Mutational review of a minibinder against a DUF4340 domain-containing protein

The target was a DUF4340 domain-containing protein.

Target sequence: MRTSSLFLVAALMLGTVLTAKAQKLKNFLDNKDSSFTWLGIDFTQARLIGDAGAKPIDFVDSHFAGINQVVVNEPKKYDVPGNMRHENVTYDISLVNKRNAAINPDNFKSDNSADLHRLTEEDVNKLVKGFDFGGKKGIGALLVMDGMSKTDKKASAFVTLVDMGSRRVLMTERIEGKTGMAFGNRNYWALPVKYILDNFHDDYNKLKEKYANATDPVEPAPAPAPAPAPAPKKSGKTGVANTKAQPAKKKS

Starting binder sequence: MMTKEEASKKIEEIAEKEFDPDADDGWANPWFDGDKLEITYYAKTEKAKKAIELALEVVDEYNKQR

Predicted starting complex, target first:
């Protein structure tokens, strides 16, 4: 029996594990045929800024789930596979719905405009490490909502790719999205999700370059924040999204 | 001819002035699909119905010009 061969195999297997983590993100970003699970929007860290009339209990009991559901139900407007550049998507919002339903409503409202950018990449890493993925494997896409500003008419979120099996962040990027013409809290706060996805689509090639050239540590390293904050100079690549047969309806 | 920006502003103003998202039971979801303005909606209260009817008038006016 040759002990040298056993060490070589063990060293190769260890190096393969570390390299496979770095290659997992790169392989996903480079291969549009790879699949992912859309996990939805996690609101557990979110702050609603500048909305004195809002009732946080209505968000916890109804609106968070409604926002997550409308993204699934209206794929022409909320084009998850098109904007994530991967057509092979499985939707499962049940995990975020469970988490969002357990939010303490007393923690949701904020009078602090700085809460638009309250979270850090480290906060997202902690959230994902404690996230129960229910035994799922593969890559999940999770939006970690940060500030939701009624005053600024926009929201900020981290578009996050996770390895669900290891509960590790592969990539997380702050992106803002504006609100717009909508009635009701569900549709009003779903609009930033649309524009965040549009902006992710538009930034996709920059993200590929960013992560292709990074020297990866053993764990996903927080990249330095890009010099330009994601100011939403690119607000609309919309208007060409698939129409979901939701035509204008007249009143009854 | 009403522009997309003008239609959006009119609908946003109706939503701000005629609809209370914390008290009125309903919702509306307008969006542009190319040059056309689409909308889906639900209204349970009379107040929500009236606010949404104002938005529907903007949608109809915008689309007629297309």
């Amino acid at each position: 029996m040759r002990t040298s061969s056993l060490f070589l195999v063990a060293a190769l297997m260890l190096g393969t594990v570390l390299t496979a983590k770095a290659q997992k993100l790169k392989n996903f970003l480079d291969n549009k045929d790879s699949s992912f699970t859309w996990l939805g929007i996690d609101f557990t860290q979110a702050r609603l800024i500048g909305d004195a009339g809002a009732k946080p209990i209505d968000f916890v009991d109804s609106h968070f789930a409604g926002i997550n559901q409308v993204v699934v139900n209206e794929p022409k407007k909320y084009d998850v596979p098109g904007n994530m550049r991967h057509e092979n998507v499985t939707y499962d919002i049940s995990l975020v719905n469970k988490r969002n339903a357990a939010i303490n409503p007393d923690n949701f409202k904020s009078d602090n405009s700085a809460d638009l950018h309250r979270l850090t990449e480290e906060d997202v890493n902690k959230l994902v490490k404690g996230f129960d993925f229910g035994g799922k494997k593969g890559i999940g896409a999770l939006l970690v909502m940060d500030g939701m500003s009624k005053t600024d008419k926009k929201a900020s979120a981290f578009v996050t790719l996770v390895d669900m099996g290891s509960r590790r962040v592969l990539m997380t990027e702050r992106i803002e999205g504006k609100t717009g013409m909508a009635f009701g809290n569900r549709n009003y706060w779903a609009l930033p999700v649309k524009y965040i996805l549009d902006n992710f689509h538009d930034d996709y090639n920059k993200l590929k370059e960013k992560y292709a050239n990074a020297t990866d540590p053993v764990e996903p390293a927080p990249a330095p924040a890009p010099a330009p904050a994601p100011a939403p100079k690119k607000s609309g690549k919309t208007g060409v999204a698939n129409t979901k047969a939701q035509p204008a309806k007249k009143k009854s | 001819m009403m522009t997309k920006e003008e239609a959006s502003k009119k609908i946003e103003e109706i939503a701000e002035k005629e609809f209370d998202p914390d008290a009125d039971d309903g919702w509306a979801n307008p969006w542009f699909d190319g040059d056309k303005l689409e909308i889906t909606y639900y209204a349970k209260t009379e107040k929500a119905k009236k606010a949404i009817e104002l938005a529907l008038e903007v949608v109809d006016e915008y689309n007629k010009q297309r």

All structures and binding outcomes described here were computed, not measured.

Step 1 combined I11V, I39F and Y41K. In the binder's first helix, Ile11 lay against target Met181; in its second strand, Ile39 shared a backbone hydrogen bond with target Ala248, and Tyr41 rested on target Lys249. This form was predicted to perform far worse than the parent sequence. It could not be placed reliably on the target, and no single mutation could be blamed.

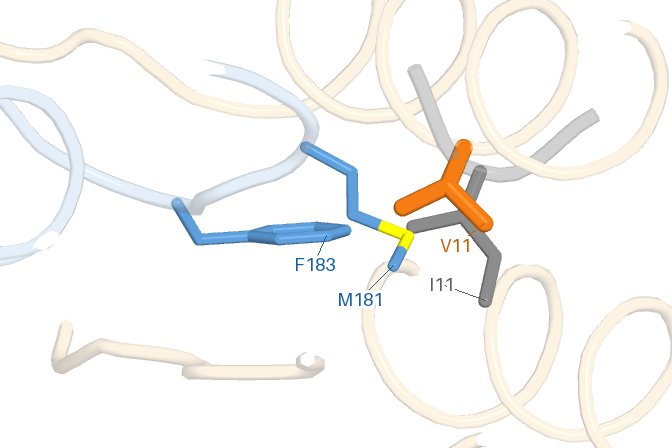
I11V near target Met181 and Phe183, with the old side chain gray, the new one orange and target residues blue. Dashes in these pictures mark polar contacts in a single prediction; the text counts only contacts that most of the models share.

Step 2 made A15L, A28P and L37T. Binder Ala15 touched target Phe183, Ala28 hydrogen-bonded through its backbone to target Phe183 and Asn187, and Leu37 touched target Met181. The mutations seemed to leave predicted affinity far lower, with no dependable bound structure. Proline lacks a backbone NH and may have broken the pairing with Phe183, though it was not tested alone.

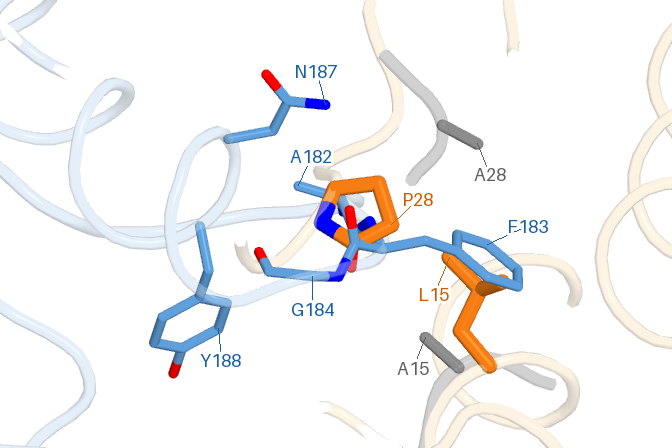
A28P and A15L, overlaid on the earlier pose, near target Phe183 and Asn187.

Step 3, W31V, changed a first-strand residue that leaned on target Lys77. Predicted affinity fell sharply, and no clear binding mode emerged. Valine probably could not replace the broad surface that tryptophan offered to the lysine side chain.

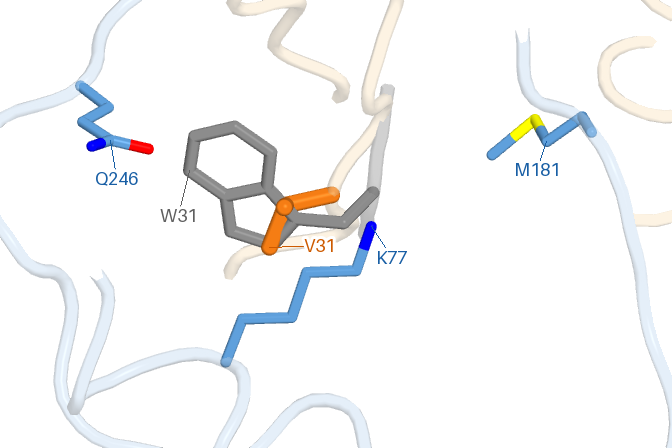
W31V, overlaid on the earlier pose, near target Lys77, Met181 and Gln246.

Step 4, Y41D, replaced the binder tyrosine resting on target Lys249. The modelled hold on the target became looser. Asp41 found no lasting partner and the binder shifted, gaining hydrogen bonds to target Asn185 and Glu74 but losing packing against Gly184 and Gly53. The new bonds apparently did not make up for the lost ring.

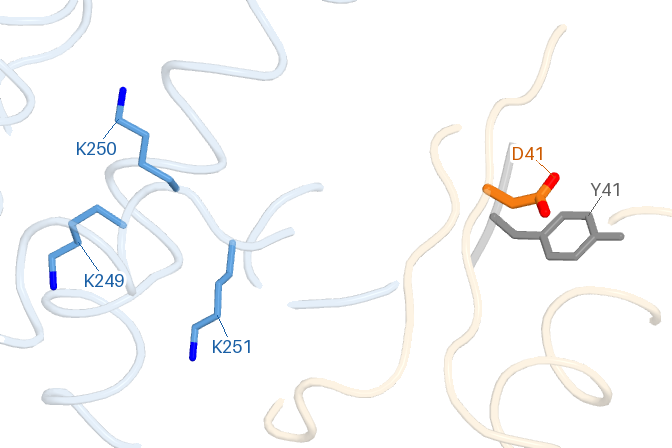
Y41D beside target Lys249, Lys250 and Lys251.

Step 5, V59Y, altered a second-helix residue with no consistent target contact. The variant was predicted to bind about as well as the parent sequence. Tyr59 lay against target Lys251 and hydrogen-bonded to the backbone there and at Ser252, but this chain end was probably too mobile to offer much. The starting design remained the parent sequence.

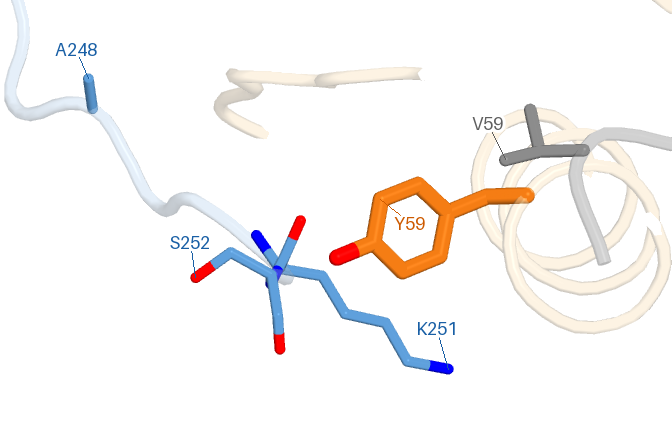
V59Y beside target Ala248, Lys251 and Ser252.

Step 6 combined E18Y, A28G and Q65E. Of the old residues, only Ala28 engaged the target, at Phe183 and Asn187. This form was predicted to perform better and became the parent sequence. Gly28 kept the backbone hydrogen bonds, and the binder resettled, bringing Pro30 against target Ala182 and Phe183, and Trp31 against target Lys76. Removing the methyl group may have allowed a closer fit. Binder Tyr18 and Glu65 formed no lasting contacts, but a contribution from them could not be excluded.

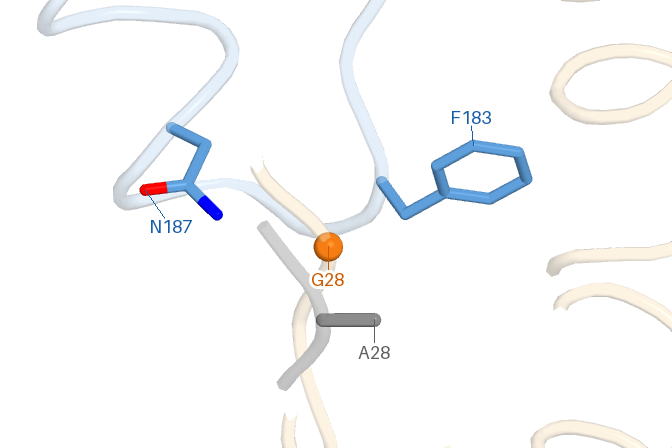
A28G beside target Phe183 and Asn187.

Step 7 was Y41E, at a binder tyrosine that no longer held a regular target contact. It appeared to leave computed affinity much lower, with no trustworthy placement. The contacts did not explain this; the tyrosine may have supported the binder's own fold.

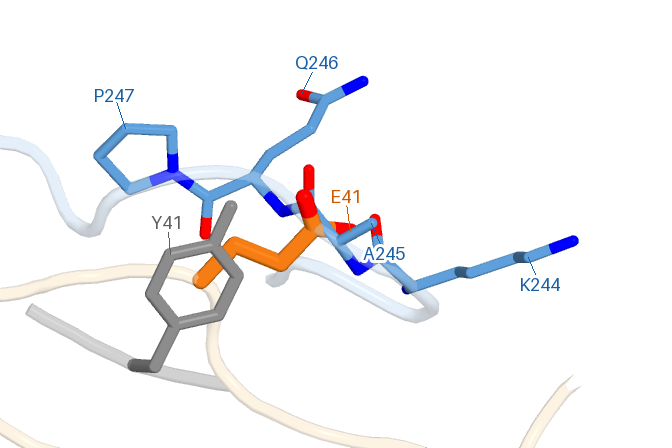
Y41E, overlaid on the earlier pose, near target Lys244 through Pro247.

Step 8 made N29E, D33T and E38N. Binder Asn29 hydrogen-bonded to target Glu74 and Lys77 and touched Asn187, while binder Asp33 grazed target Lys76 and binder Glu38 had no regular partner. Predicted affinity fell steeply, and the complex was left undefined. Repulsion between the new Glu29 and target Glu74 was one plausible cause.

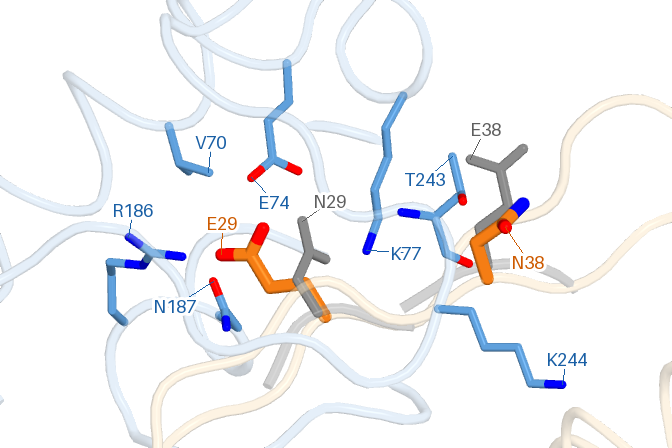
N29E and E38N, overlaid on the earlier pose, near target Glu74, Lys77 and Asn187.

Step 9, A15M, lengthened a first-helix side chain facing target Phe183. The predicted hold became far looser, with no reliable bound arrangement. As the leucine in step 2 also suggested, a larger residue here probably took up room needed by the phenyl ring.

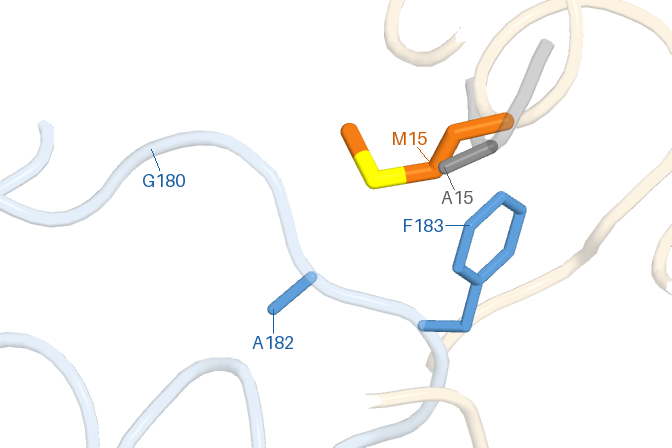
A15M beside target Gly180, Ala182 and Phe183.

Step 10, S8F, replaced a first-helix serine that just brushed target Met181. The variant was predicted to bind far worse, and its position on the target was uncertain. The ring may have crowded Met181 or disturbed the binder's own packing.

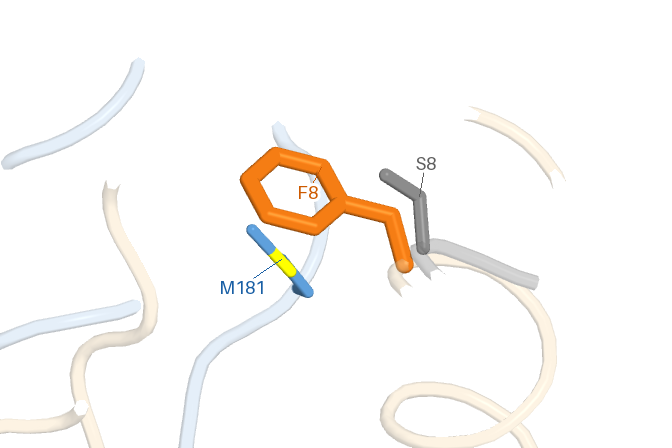
S8F, overlaid on the earlier pose, near target Met181.

Step 11, T40L, changed a second-strand threonine in faint contact with target Glu74. This form was computed to perform far worse than the parent sequence. Leu40 settled against Glu74 and the binder moved, parting Pro30 from target Ala182 and Trp31 from target Lys76. A nonpolar group beside a carboxylate seemed a poor exchange for those contacts.

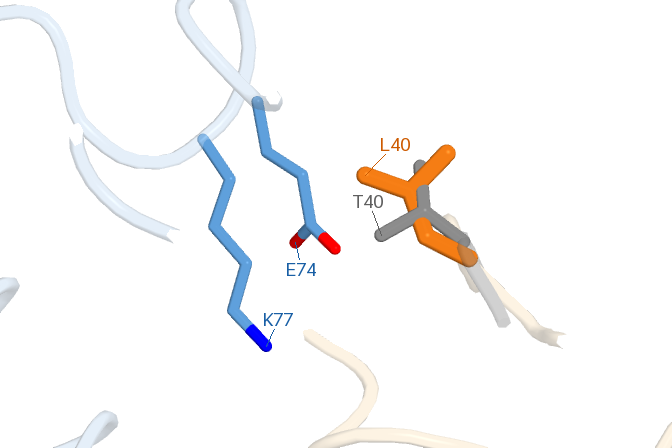
T40L near target Glu74 and Lys77, with the old binder overlaid on the new pose.

Step 12 combined P21V, A51D and D60E. Binder Pro21, in a loop, touched target Gly184 and hydrogen-bonded through its backbone to Asn185; binder Ala51 touched target Phe183, and binder Asp60 had no lasting partner. The mutations seemed to leave predicted affinity about where it was, and were not kept. Val21 still met Gly184, but Asp51 only skimmed Phe183, hydrogen bonds to Asn185 were lost, and binder Asp24 approached the like-charged target Asp58. The contacts did not explain why this cost so little.

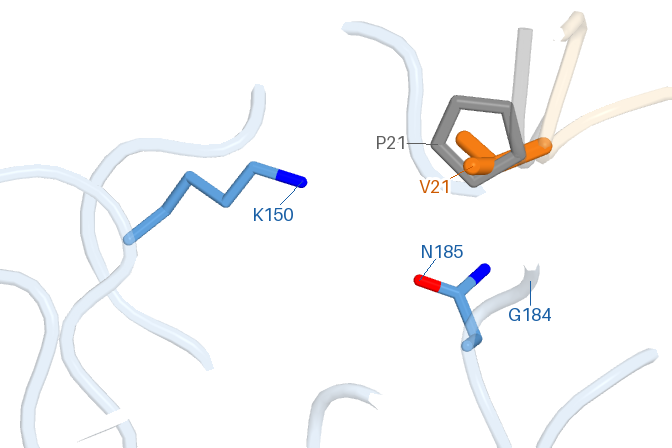
P21V beside target Lys150, Gly184 and Asn185.

Step 13 made E16N, E38H and I52F. Binder Glu16 formed a salt bridge with target Lys153, Glu38 had no regular contact, and Ile52 lay against target Phe183. Expected affinity dropped a long way. Neither Asn16 nor His38 engaged the target, and while Phe52 still met Phe183, binder Ala51 no longer did. The lost salt bridge, crowding around Phe183, or both may have been responsible.

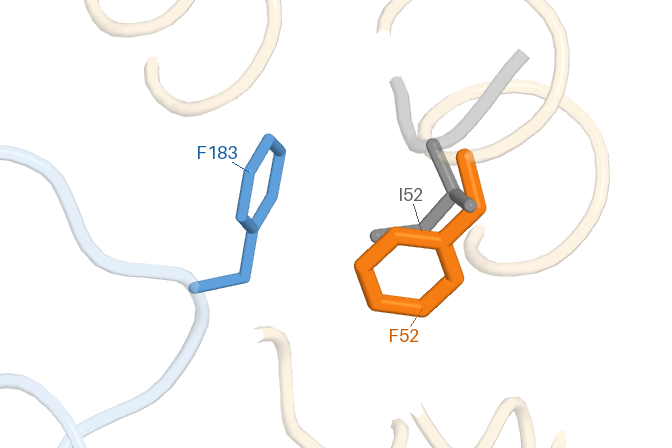
I52F beside target Phe183.

Step 14 combined I11V, I39Y and Y42R. Binder Ile11 touched target Met181 and Phe183, Ile39 grazed Phe183, and Tyr42 had no consistent partner. The modelled hold became much looser, with no credible placement. I11V had also featured in step 1 and may have left a gap at the interface, but both variants carried an aromatic residue at position 39 too, so the cause remained open.

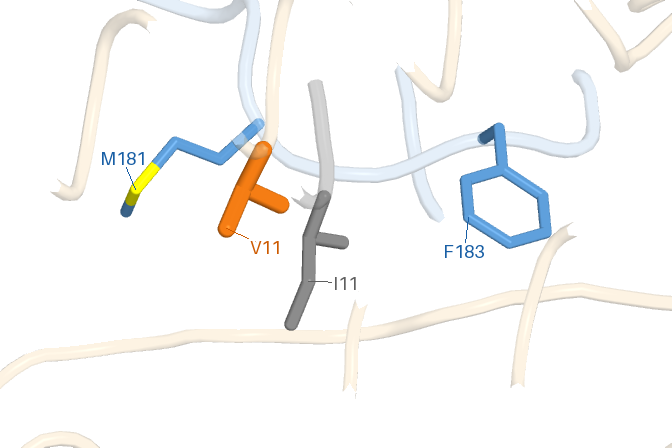
I11V beside target Met181 and Phe183.

Step 15, N29S, shortened the first-strand residue that hydrogen-bonded to target Glu74 and Lys77 and touched Asn187. The variant was predicted to bind better and became the parent sequence. Ser29 kept the hydrogen bonds and gave up the Asn187 contact as the binder shifted. A hydroxyl can both donate and accept, so serine probably served the two charged partners while fitting more easily.

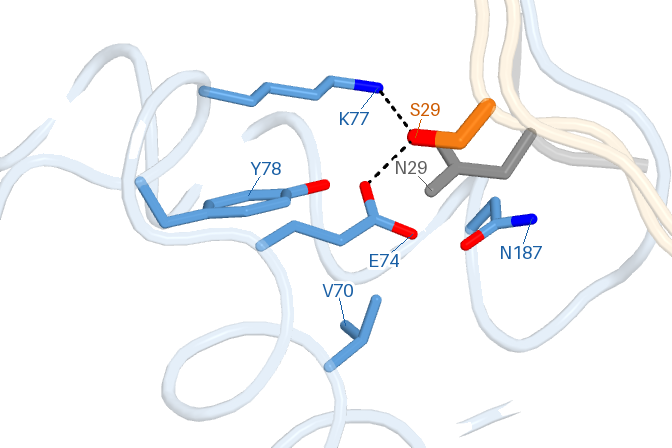
N29S beside target Glu74, Lys77 and Asn187.

Step 16 made P21Q, G28I and T40L. Binder Pro21 met target Gly184 and Asn185, the Gly28 backbone bonded to target Phe183 and Asn187, and Thr40 now rested on target Thr243. This form was predicted to perform far worse than the parent sequence and gave no dependable complex. T40L had already been costly alone, and isoleucine at position 28 may also have obstructed the backbone pairing.

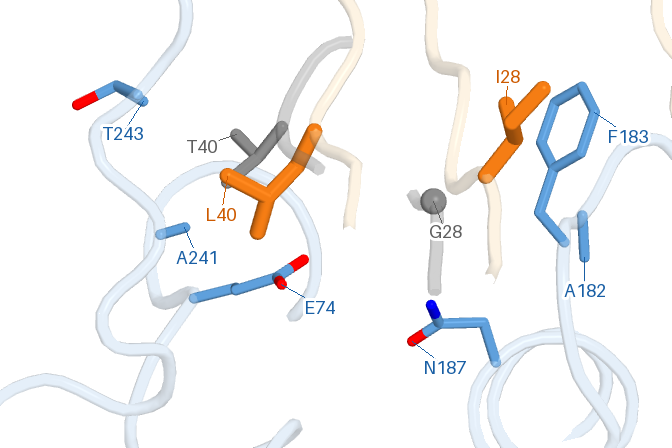
T40L and G28I, overlaid on the earlier pose, near target Glu74, Phe183, Asn187 and Thr243.

Step 17 combined S8T, I11L and Y41K. Binder Ser8 brushed target Met181, Ile11 touched target Met181 and Phe183, and Tyr41 skimmed target Ala241, Asn242 and Lys244. The mutations appeared to leave predicted affinity lower. Thr8 and Leu11 both met Met181, but Leu11 missed Phe183, Lys41 had no lasting partner, and the binder shifted, separating Trp27 from target Arg186 among other rearrangements. Poorer cover of Phe183 or another charge at position 41 may have contributed.

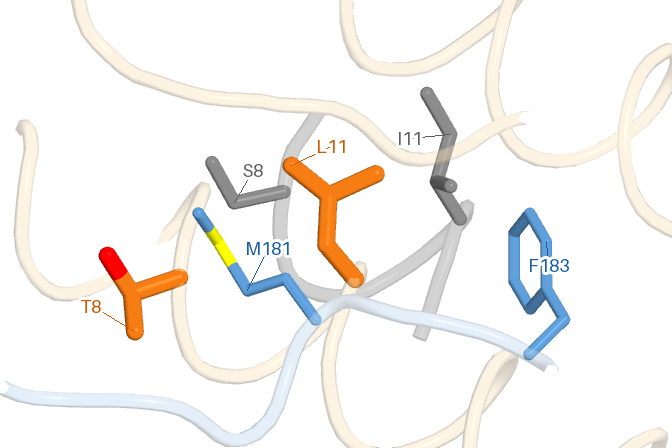
I11L and S8T beside target Met181 and Phe183.

The best design came from step 15 and carried E18Y, A28G, N29S and Q65E. It was predicted to bind far better than the starting design, with a confidently modelled interface.

Final binder sequence: MMTKEEASKKIEEIAEKYFDPDADDGWGSPWFDGDKLEITYYAKTEKAKKAIELALEVVDEYNKER

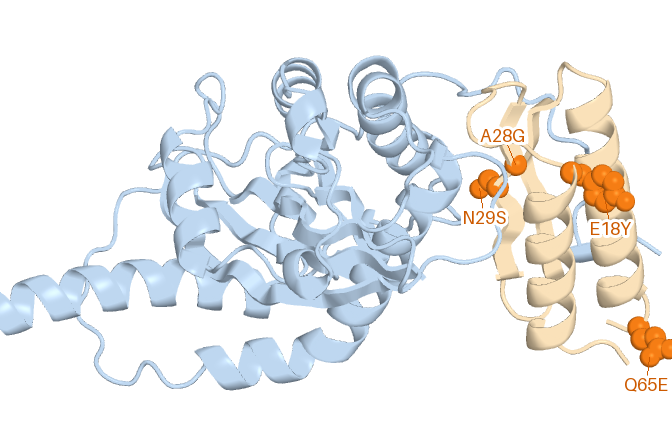
The whole final complex, with the target pale blue, the binder pale orange and side chains that differ from the start as orange spheres.

Overall, the predictions favored a binder that enclosed target Met181 and Phe183 in a closely fitted nonpolar surface. Binder Ile11 and Pro30 reached both; Glu12, Phe32 and Leu37 flanked Met181; and Ile14, Ala15, Phe19, Ile39, Ala51, Ile52 and Ala55 surrounded Phe183. Along the binder's first strand, they favored glycine at 28 for backbone hydrogen bonds to target Phe183 and Asn187, a small neutral hydrogen-bonding residue at 29 for target Glu74 and Lys77, and tryptophan at 31 against target Lys76 and Lys77.

The predictions disfavored bulk at binder positions 8 and 15, valine at 31, leucine at 40 and acidic replacements for Tyr41. Evidence against larger residues at 28, glutamate at 29, aromatics at 39, lysine at 41 and changes to Ile11 came only from combined mutations and was less certain. Reaching for the end of the target chain brought no predicted gain, whereas both improvements included a smaller side chain that preserved existing hydrogen bonds.